Refining a minibinder against GrpE

The target is GrpE from Gammaproteobacteria, the nucleotide exchange factor of the chaperone DnaK. The site is a mostly helical surface, with a hydrophobic stretch of leucine, methionine and phenylalanine side chains bordered by polar and charged ones. All structures and binding outcomes here come from computational prediction, and none has been measured.

Target sequence: MSKDAQQEPQESVDGEENVENILTDEDIADLKEQLSDAQSKVAEYWDQIIRANAEMENIKRRATRDVESARKYSVESFANDILPALDSLEQGAQAITEDTAASAMKEGMELTISMLIKALEKQGMVQIDPKGEKFDPEYHEAMTMIASEEIPGDHVIDVFQKGYQLNGRVIRPARVVVSNGNQEMPSIDTKA

Starting binder: NAIKKYFKALVEILEKLEKFKANLDDDDDDDDDEEDKEILEELIDNFKDSIKIVLKLLKKEKKS

Structure prediction before any mutation:
Amino acid sequence: MSKDAQQEPQESVDGEENVENILTDEDIADLKEQLSDAQSKVAEYWDQIIRANAEMENIKRRATRDVESARKYSVESFANDILPALDSLEQGAQAITEDTAASAMKEGMELTISMLIKALEKQGMVQIDPKGEKFDPEYHEAMTMIASEEIPGDHVIDVFQKGYQLNGRVIRPARVVVSNGNQEMPSIDTKA
Amino acid sequence: NAIKKYFKALVEILEKLEKFKANLDDDDDDDDDEEDKEILEELIDNFKDSIKIVLKLLKKEKKS
């Protein structure tokens, strides 16, 4: 009957006329326990959600990284596998000497090679064919140096084997002949 | 001779292109590769056509 939980404040004026509606001290303790249990469950579920989201983000990040690595490796492996065959295509086309019957065939061969190179360019491969350009040791490998009156020093006279880069990385440098210009100072004055 | 080397290189590259295409088909939910697949298919078709032309030329050489 006198289960008035509001008697602690001095203005506690709860009506005890409805005994069935009055919460006992035991009823209040049970409700507090239920509330505490519910709050614990919410915190537990929230923690599970946070951990699940973090794990999902880690899985997504790793999956993205694995796919990128596999794709880059696959393209690089394919590129390295076809370079000797591409060299053979170009050598075959270059070996066709001009007469009337061979000219149309050579043109078709060169078109086929061009289509392959353009397709590879869309994959990020760039051909390095630096004839007449300044020698660049980052992209070119000098096989020999020759004196030339027509080609300036440190410029490429000829390309023995074209190079290739993939996504900005050189996978094979161009093998070239480099001019050392008209280099006569050591031959003329050093003997004196 | 140079034409035979060219023919063998065409066949070798075609085989590698078809293998590469087969690997792309294993990733069916990758719509970002749709343009790459079309380019690859066109390239494969061109190589098949080139092989037919060169094969005819090689057969004519053996007749003489």
């Amino acid at each position: 009957m006198s289960k008035d939980a509001q008697q602690e404040p001095q203005e506690s004026v709860d009506g005890e006329e409805n005994v069935e509606n009055i919460l006992t001290d035991e009823d209040i303790a049970d409700l507090k326990e239920q509330l505490s249990d519910a709050q614990s469950k919410v915190a537990e579920y929230w923690d599970q959600i946070i951990r699940a989201n973090a794990e999902m983000e880690n899985i997504k990040r790793r999956a993205t990284r694995d796919v990128e690595s596999a794709r880059k490796y696959s393209v690089e492996s394919f590129a390295n596998d076809i370079l000797p065959a591409l060299d053979s295509l170009e050598q075959g086309a270059q070996a066709i000497t001009e007469d009337t019957a061979a000219s149309a065939m050579k043109e078709g061969m060169e078109l086929t090679i061009s289509m392959l190179i353009k397709a590879l360019e869309k994959q990020g491969m760039v051909q390095i064919d630096p004839k007449g350009e300044k020698f660049d040791p980052e992209y070119h490998e000098a096989m020999t140096m020759i004196a030339s009156e027509e080609i300036p020093g440190d410029h490429v006279i000829d390309v023995f084997q074209k190079g290739y880069q993939l996504n900005g990385r050189v996978i094979r440098p161009a093998r070239v002949v480099v001019s050392n210009g008209n280099q006569e100072m050591p031959s003329i004055d050093t003997k004196a | 001779n140079a034409i035979k080397k060219y023919f063998k290189a065409l066949v070798e590259i075609l085989e590698k292109l078809e293998k590469f295409k087969a690997n792309l088909d294993d990733d069916d939910d990758d719509d970002d590769d749709e343009e790459d697949k079309e380019i690859l298919e066109e390239l494969i078709d061109n190589f098949k056509d080139s092989i037919k032309i060169v094969l005819k030329l090689l057969k004519k050489e053996k007749k003489s």

The binder has two helices joined by an acidic loop. It is 64 residues long, so any residue numbered higher belongs to GrpE. Each round alters the parent sequence, meaning the best design so far, and is judged against it.

Round 1 puts phenylalanine in place of Ala2, which only grazes GrpE's Gly92 and Ala95, and alanine in place of Leu43, which rests on Met115 and Leu116. The variant is predicted to bind worse, and the parent stays. No reliable complex emerges, but shrinking the leucine plausibly leaves a hydrophobic gap.

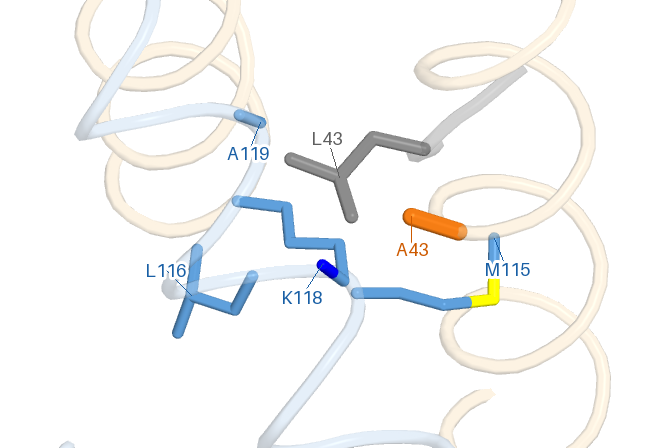
Alanine in place of Leu43, laid onto the parent's pose near Met115, Leu116 and Ala119, with the old side chain gray, the new one orange and target residues blue. Each close-up shows one of several predicted models, with close polar atoms joined by dashes; the description keeps to bonds found in a majority of the models.

Round 2 tries glutamine in place of Leu17, which touches the target's Phe78, and glycine in place of Asn46, which touches Met115. This pair is predicted to bind worse and is dropped. Its placement is uncertain. A polar amide may suit the aromatic ring poorly, and glycine tends to loosen a helix.

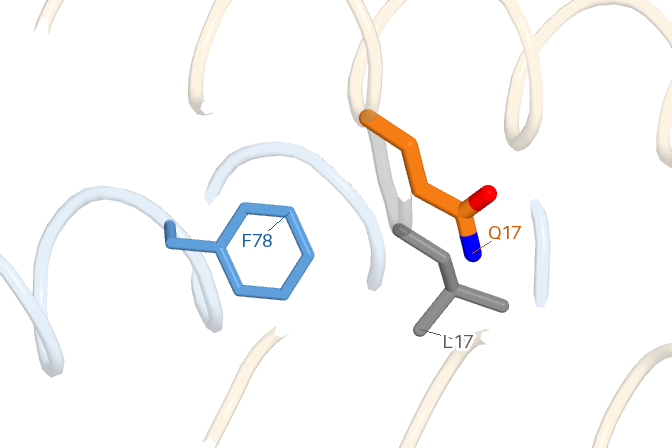
Glutamine in place of Leu17, beside GrpE's Phe78.

Round 3 brings valine in place of Ala2, valine in place of Leu10 and arginine in place of Lys16. Ala2 has little contact, Leu10 meets GrpE's Leu89, and Lys16 lies along Phe78, Asp81 and Ile82. Predicted binding is worse, so none is kept. Without a dependable pose the cause is unclear, though valine is shorter than leucine and less suited to helices.

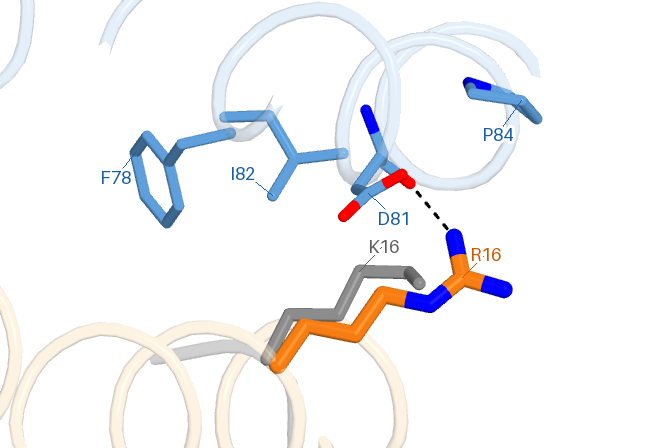
Arginine in place of Lys16, near the target's Phe78, Asp81 and Ile82.

Round 4 sets glutamine in place of Asp27, leucine in place of Asp36 and aspartate in place of Ile39. Asp27, in the loop, has no steady partner. On the second helix, Asp36 forms a salt bridge with GrpE's Arg71 and a hydrogen bond with Gln123, while Ile39 leans on Lys122. The result is predicted to bind better and becomes the parent sequence. Leu36 lies against Gln123, Asp39 pairs with Lys122, and Gln27 remains free. The new salt bridge may repay the lost one, although no change is tested alone.

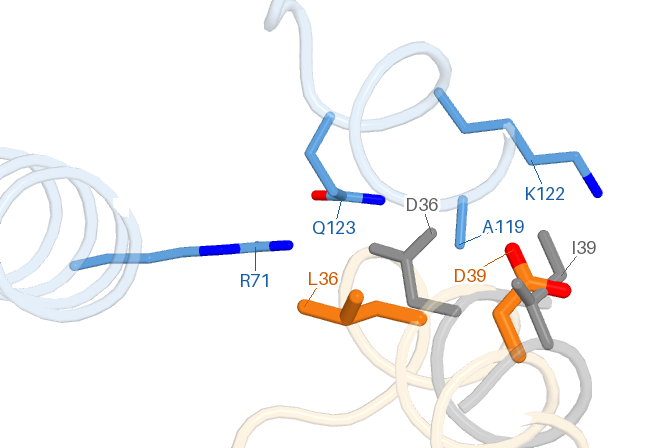
Leucine in place of Asp36 and aspartate in place of Ile39, with GrpE's Arg71, Lys122 and Gln123.

Round 5 uses arginine in place of Tyr6 and isoleucine in place of Leu10. Both old residues touch the target's Leu89, and Tyr6 also contacts Met109 and hydrogen-bonds to its backbone. The variant is predicted to bind far worse and is discarded. It has no convincing pose, perhaps because arginine brings a charge into a nonpolar pocket.

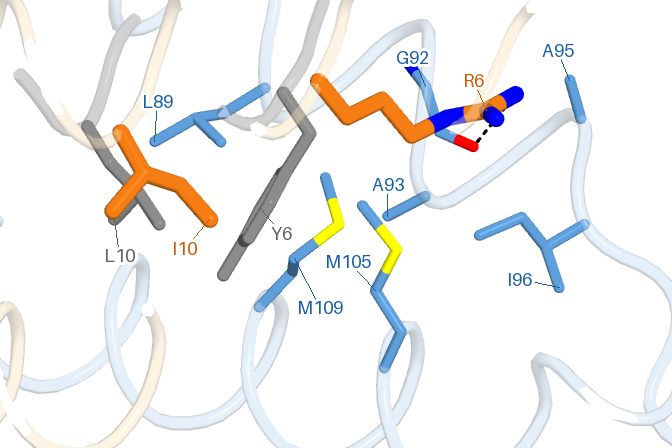
Arginine in place of Tyr6 and isoleucine in place of Leu10, near GrpE's Leu89, Ile96 and Met109.

Round 6 places leucine in place of Tyr6, valine in place of Leu17 and valine in place of Phe47. Tyr6 sits on GrpE's Leu89 and Met109, Leu17 on Phe78, and Phe47 on Leu89, Thr112 and Leu116. Predicted binding is about the same, and the parent stands. Leu6 meets Leu89, Gly92 and Ile96, Val17 keeps Phe78, and Val47 only brushes Thr112. The binder's Leu10 now reaches Met109, so repacking may offset the smaller side chains.

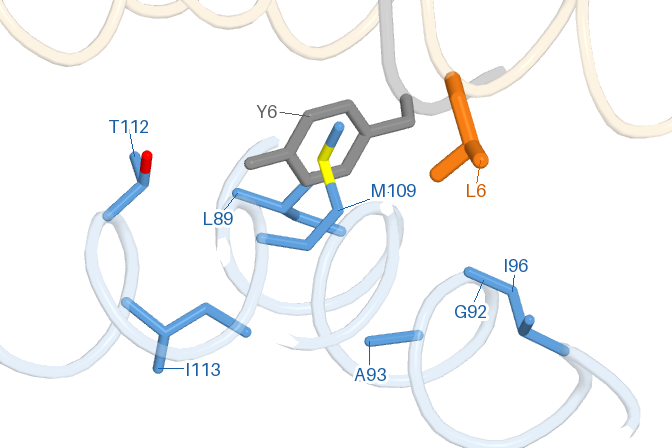
Leucine in place of Tyr6, among the target's Leu89, Gly92, Ile96 and Met109.

Round 7 tests leucine in place of Ala9, which faces GrpE's Ser88 and Leu89, and glutamine in place of Asp33, a salt-bridge partner of Arg71. The design is predicted to bind far worse and is set aside. Leu9 keeps the same neighbors and Gln33 merely touches Arg71, while the binder's Lys5 and Leu10 lose contacts. The bulkier leucine may wedge the first helix away, and the lost salt bridge could add to the cost.

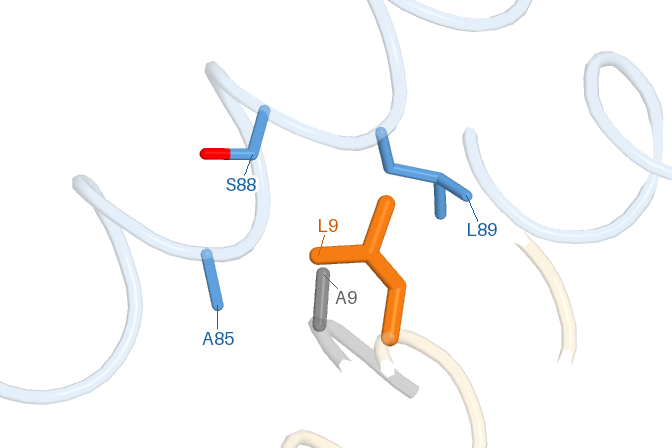
Leucine in place of Ala9, facing GrpE's Ala85, Ser88 and Leu89.

Round 8 combines lysine in place of Leu10, tyrosine in place of Glu12 and phenylalanine in place of Leu43. The old residues contact the target's Leu89, Ala85, and Met115 with Leu116, respectively. The prediction is for far worse binding, leaving the parent unchanged. No trustworthy pose is found. A buried lysine or a crowded phenylalanine could each be responsible.

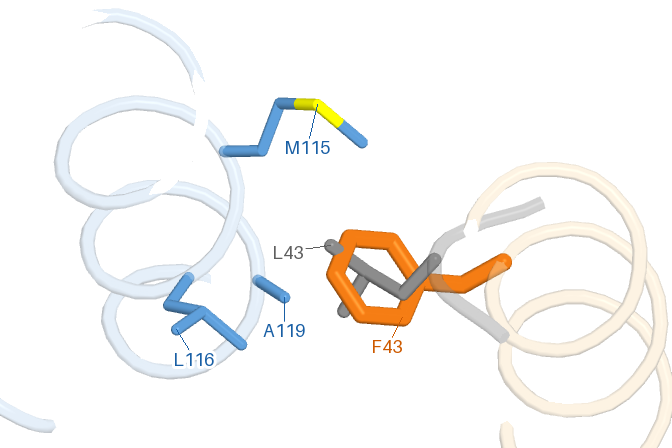
Phenylalanine in place of Leu43, beside GrpE's Met115, Leu116 and Ala119.

Round 9 introduces isoleucine in place of Lys5, which touches GrpE's Ser88 and hydrogen-bonds to Gln91, and glutamine in place of Ser50, which hydrogen-bonds to Thr112. This variant is predicted to bind far better and takes over as the parent sequence. Ile5 covers Ser88 and Gly92, and Gln50 rests against Thr112. The binder's Tyr6 gives up its hydrogen bond but gains Gly92 and Ala93, and its Ile53 reaches Met105. Closer packing seems to outweigh the lost hydrogen bonds, with the credit shared between the changes.

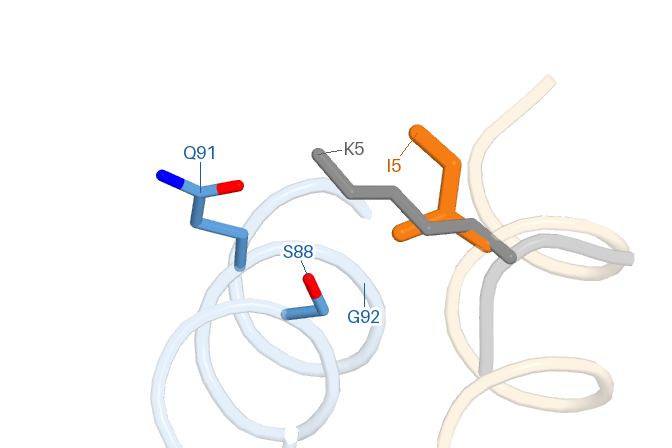
Isoleucine in place of Lys5, with the target's Ser88, Gln91 and Gly92.

Round 10 has leucine in place of Ala2, which touches GrpE's Ala95, and glutamate in place of Asp31, which has no lasting contact. The pair is predicted to bind far worse and is not kept. Leu2 still meets Ala95, but the binder's Ile5 loses Ser88 and Gly92, and Tyr6 also loses Gly92. The leucine may disturb how the helix tip settles in this sequence.

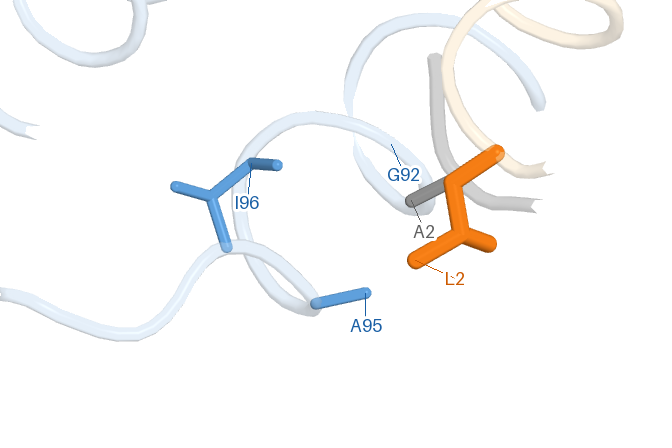
Leucine in place of Ala2, near GrpE's Gly92, Ala95 and Ile96.

Round 11 puts tyrosine in place of Leu17, threonine in place of Gln50 and tyrosine in place of Ile53. These residues touch the target's Phe78, Thr112 and Met105, respectively. Binding is predicted to be far worse, and the parent remains. The complex is too uncertain to read, though two large rings may simply not fit.

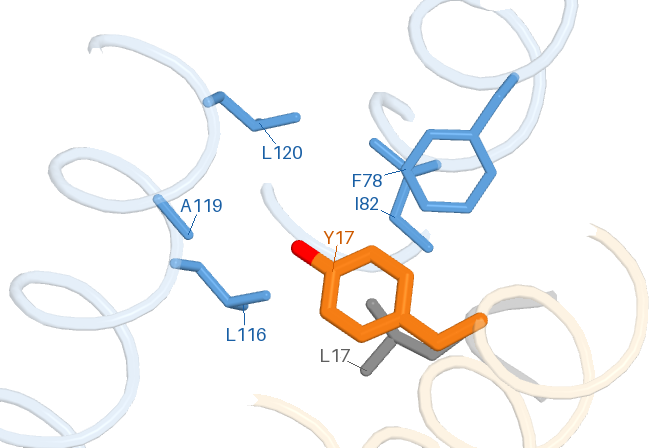
Tyrosine in place of Leu17, near GrpE's Phe78, Ile82 and Leu116.

Round 12 tries threonine in place of Asp33, which pairs with GrpE's Arg71, and glutamine in place of Leu57, which contacts Ala102 and Met105. The variant is predicted to bind better, making it the new parent sequence. Thr33 hydrogen-bonds to Arg71, and Gln57 keeps Met105. Elsewhere in the binder, Tyr6 regains its bond to the Met109 backbone and touches Ile113, Gln27 reaches Ala70, and Ile53 leaves Met105. The gain may come from a better overall seating on the site.

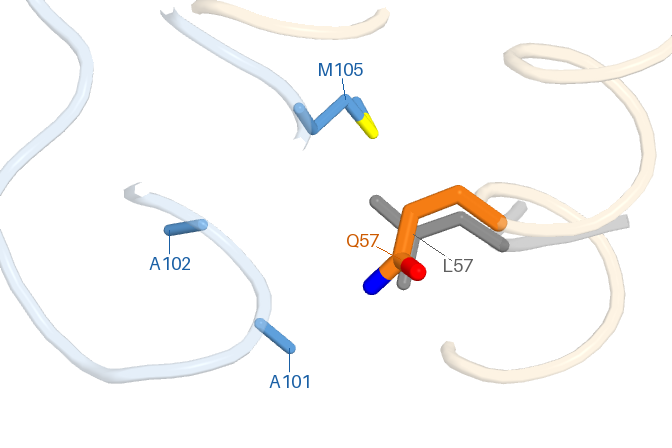
Glutamine in place of Leu57, beside the target's Ala101, Ala102 and Met105.

Round 13 sets aspartate in place of Glu35, which forms a salt bridge with GrpE's Lys122, and asparagine in place of Glu42, which lies on Met115. The design is predicted to bind about as well as the parent, which is retained. Neither shorter side chain holds a steady contact, suggesting that those interactions contribute little.

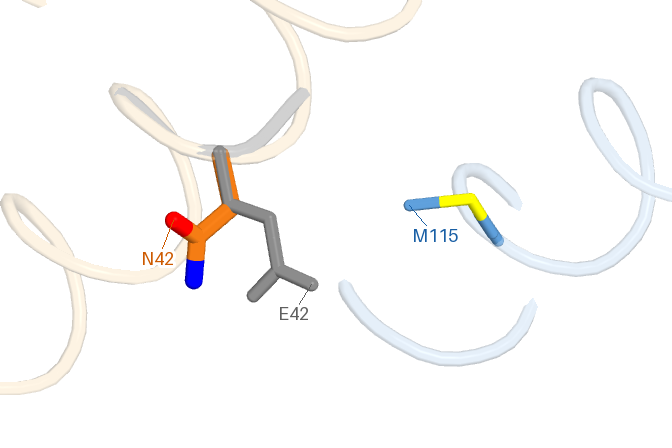
Asparagine in place of Glu42, near GrpE's Met115.

Round 14 pairs valine in place of Leu17, a neighbor of the target's Phe78, with glutamate in place of Thr33, which hydrogen-bonds to Arg71. It is predicted to bind worse, so the parent stays. Val17 still touches Phe78, but Glu33 hardly reaches Arg71. The pose shifts, separating the binder's Lys16 from Phe78 and its Gln27 from Ala70 and Ser74. Since Val17 is tolerated in round 6, glutamate is the likelier cause.

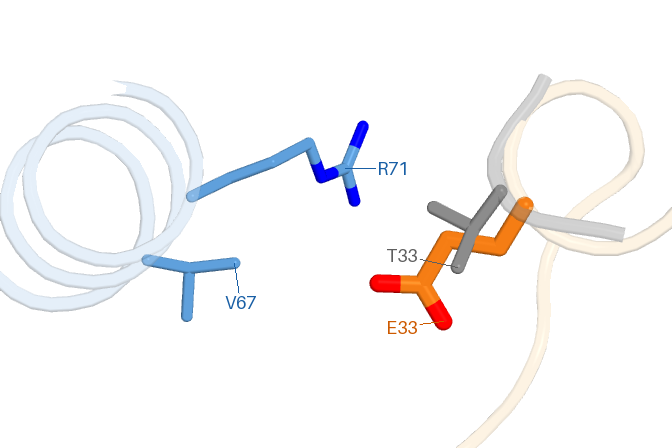
Glutamate in place of Thr33, with GrpE's Val67 and Arg71.

Round 15 uses leucine in place of Ala2, now touching GrpE's Gly92, Ala95 and Ile96, and methionine in place of Ile5, which touches Ser88. Predicted binding is essentially unchanged, and neither is carried forward. Leu2 keeps only Ala95, while Met5 spans Ser88 and Gln91. The binder's Tyr6 loses contacts as Ala9 and Ile13 gain some. Leu2 is therefore not always costly, and flexible methionine may help accommodate it.

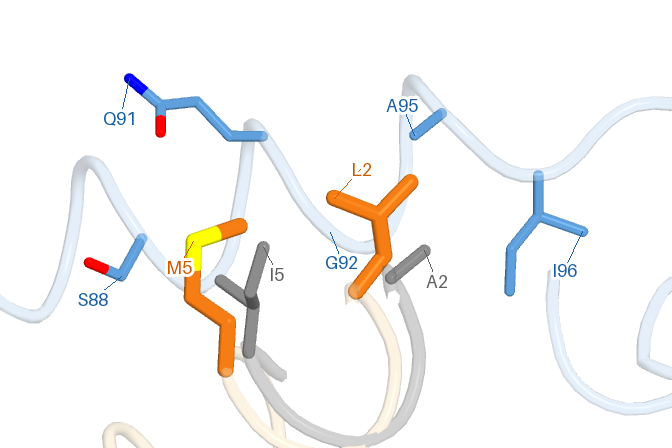
Leucine in place of Ala2 and methionine in place of Ile5, near the target's Ser88, Gln91 and Ala95.

Round 16 brings phenylalanine in place of Tyr6, aspartate in place of Thr33 and glutamate in place of Gln57. Tyr6 contacts GrpE's Leu89, Ala93, Met109 and Ile113, Thr33 bonds to Arg71, and Gln57 touches Met105. The variant is predicted to bind worse and is dropped. Phe6 loses Ile113 and the backbone hydrogen bond, Asp33 only grazes Arg71, and Glu57 keeps Met105. The binder's Gln27 and Asp30 also lose contacts, so both ends of the interface may loosen.

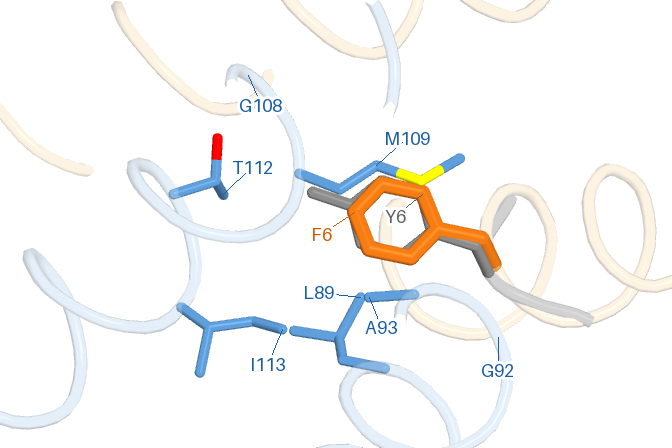
Phenylalanine in place of Tyr6, among GrpE's Leu89, Ala93, Met109 and Ile113.

Round 17 tests tryptophan in place of Tyr6, which sits between the target's Leu89 and Met109, and leucine in place of Phe47, which spans Leu89, Thr112 and Leu116. This combination is predicted to bind worse, and the parent holds. Trp6 reaches widely, out to Ile96, Ala102 and Met105, and hydrogen-bonds to the Leu89 backbone. Leu47 keeps only Thr112, and the binder's Ala2 and Ala9 lose contacts. Because a smaller residue at 47 is tolerated in round 6, the large ring displacing its neighbors is a plausible explanation.

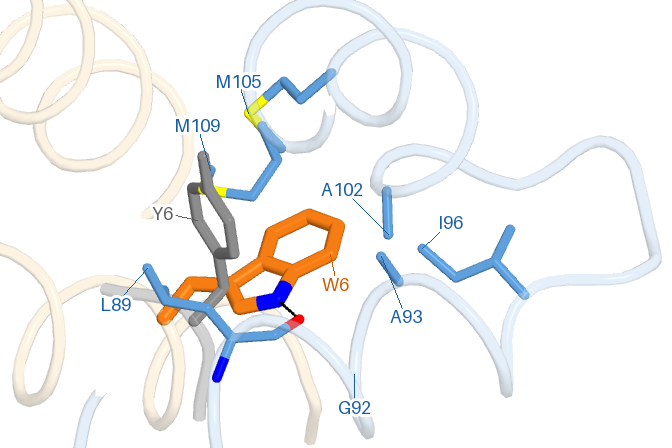
Tryptophan in place of Tyr6, with GrpE's Leu89, Ile96, Met105 and Met109.

The best design overall comes from round 12 and carries the changes of rounds 4, 9 and 12. It is predicted to bind far better than the starting binder, with a confidently modelled interface.

Final binder: NAIKIYFKALVEILEKLEKFKANLDDQDDDDDTEELKEDLEELIDNFKDQIKIVLKQLKKEKKS

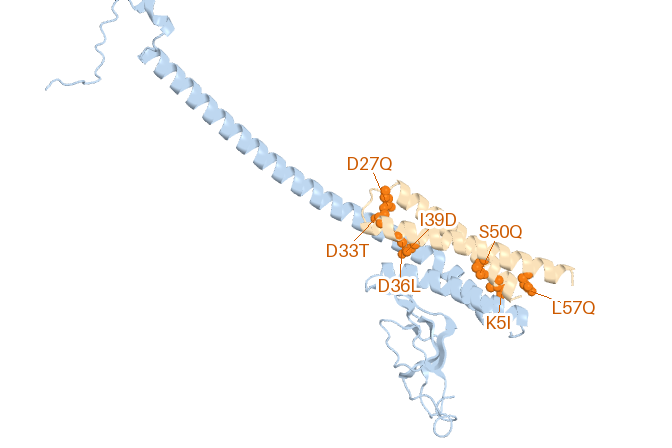
The whole final complex, with GrpE pale blue, the binder pale orange and side chains that differ from the start as orange spheres.

Because the changes come in groups, the lessons for single positions are inferences. The predictions favor a well-fitted hydrophobic core: binder Leu10, Ile13, Leu43 and Phe47 against GrpE's Leu89, Met115 and Leu116, and Leu17 and Phe20 against Phe78. Every variant replacing Leu10 or Leu43 loses a clear pose. Position 6 does best with tyrosine, which can both pack and bond to the Met109 backbone, although leucine is tolerated in one combination. Nearby, the predictions favor a nonpolar side chain at 5 and small alanines at 2 and 9.

Around this core, they favor glutamine at binder positions 50 and 57, aspartate at 39 facing GrpE's Lys122, and leucine at 36 beside Gln123. The target's Arg71 is met by the binder's Asp30, Asp32 and Thr33, and a further acid at 33 appears not to help. The changes to avoid are charges in the hydrophobic core, polar groups at 17 and extra bulk where the helices already fit closely.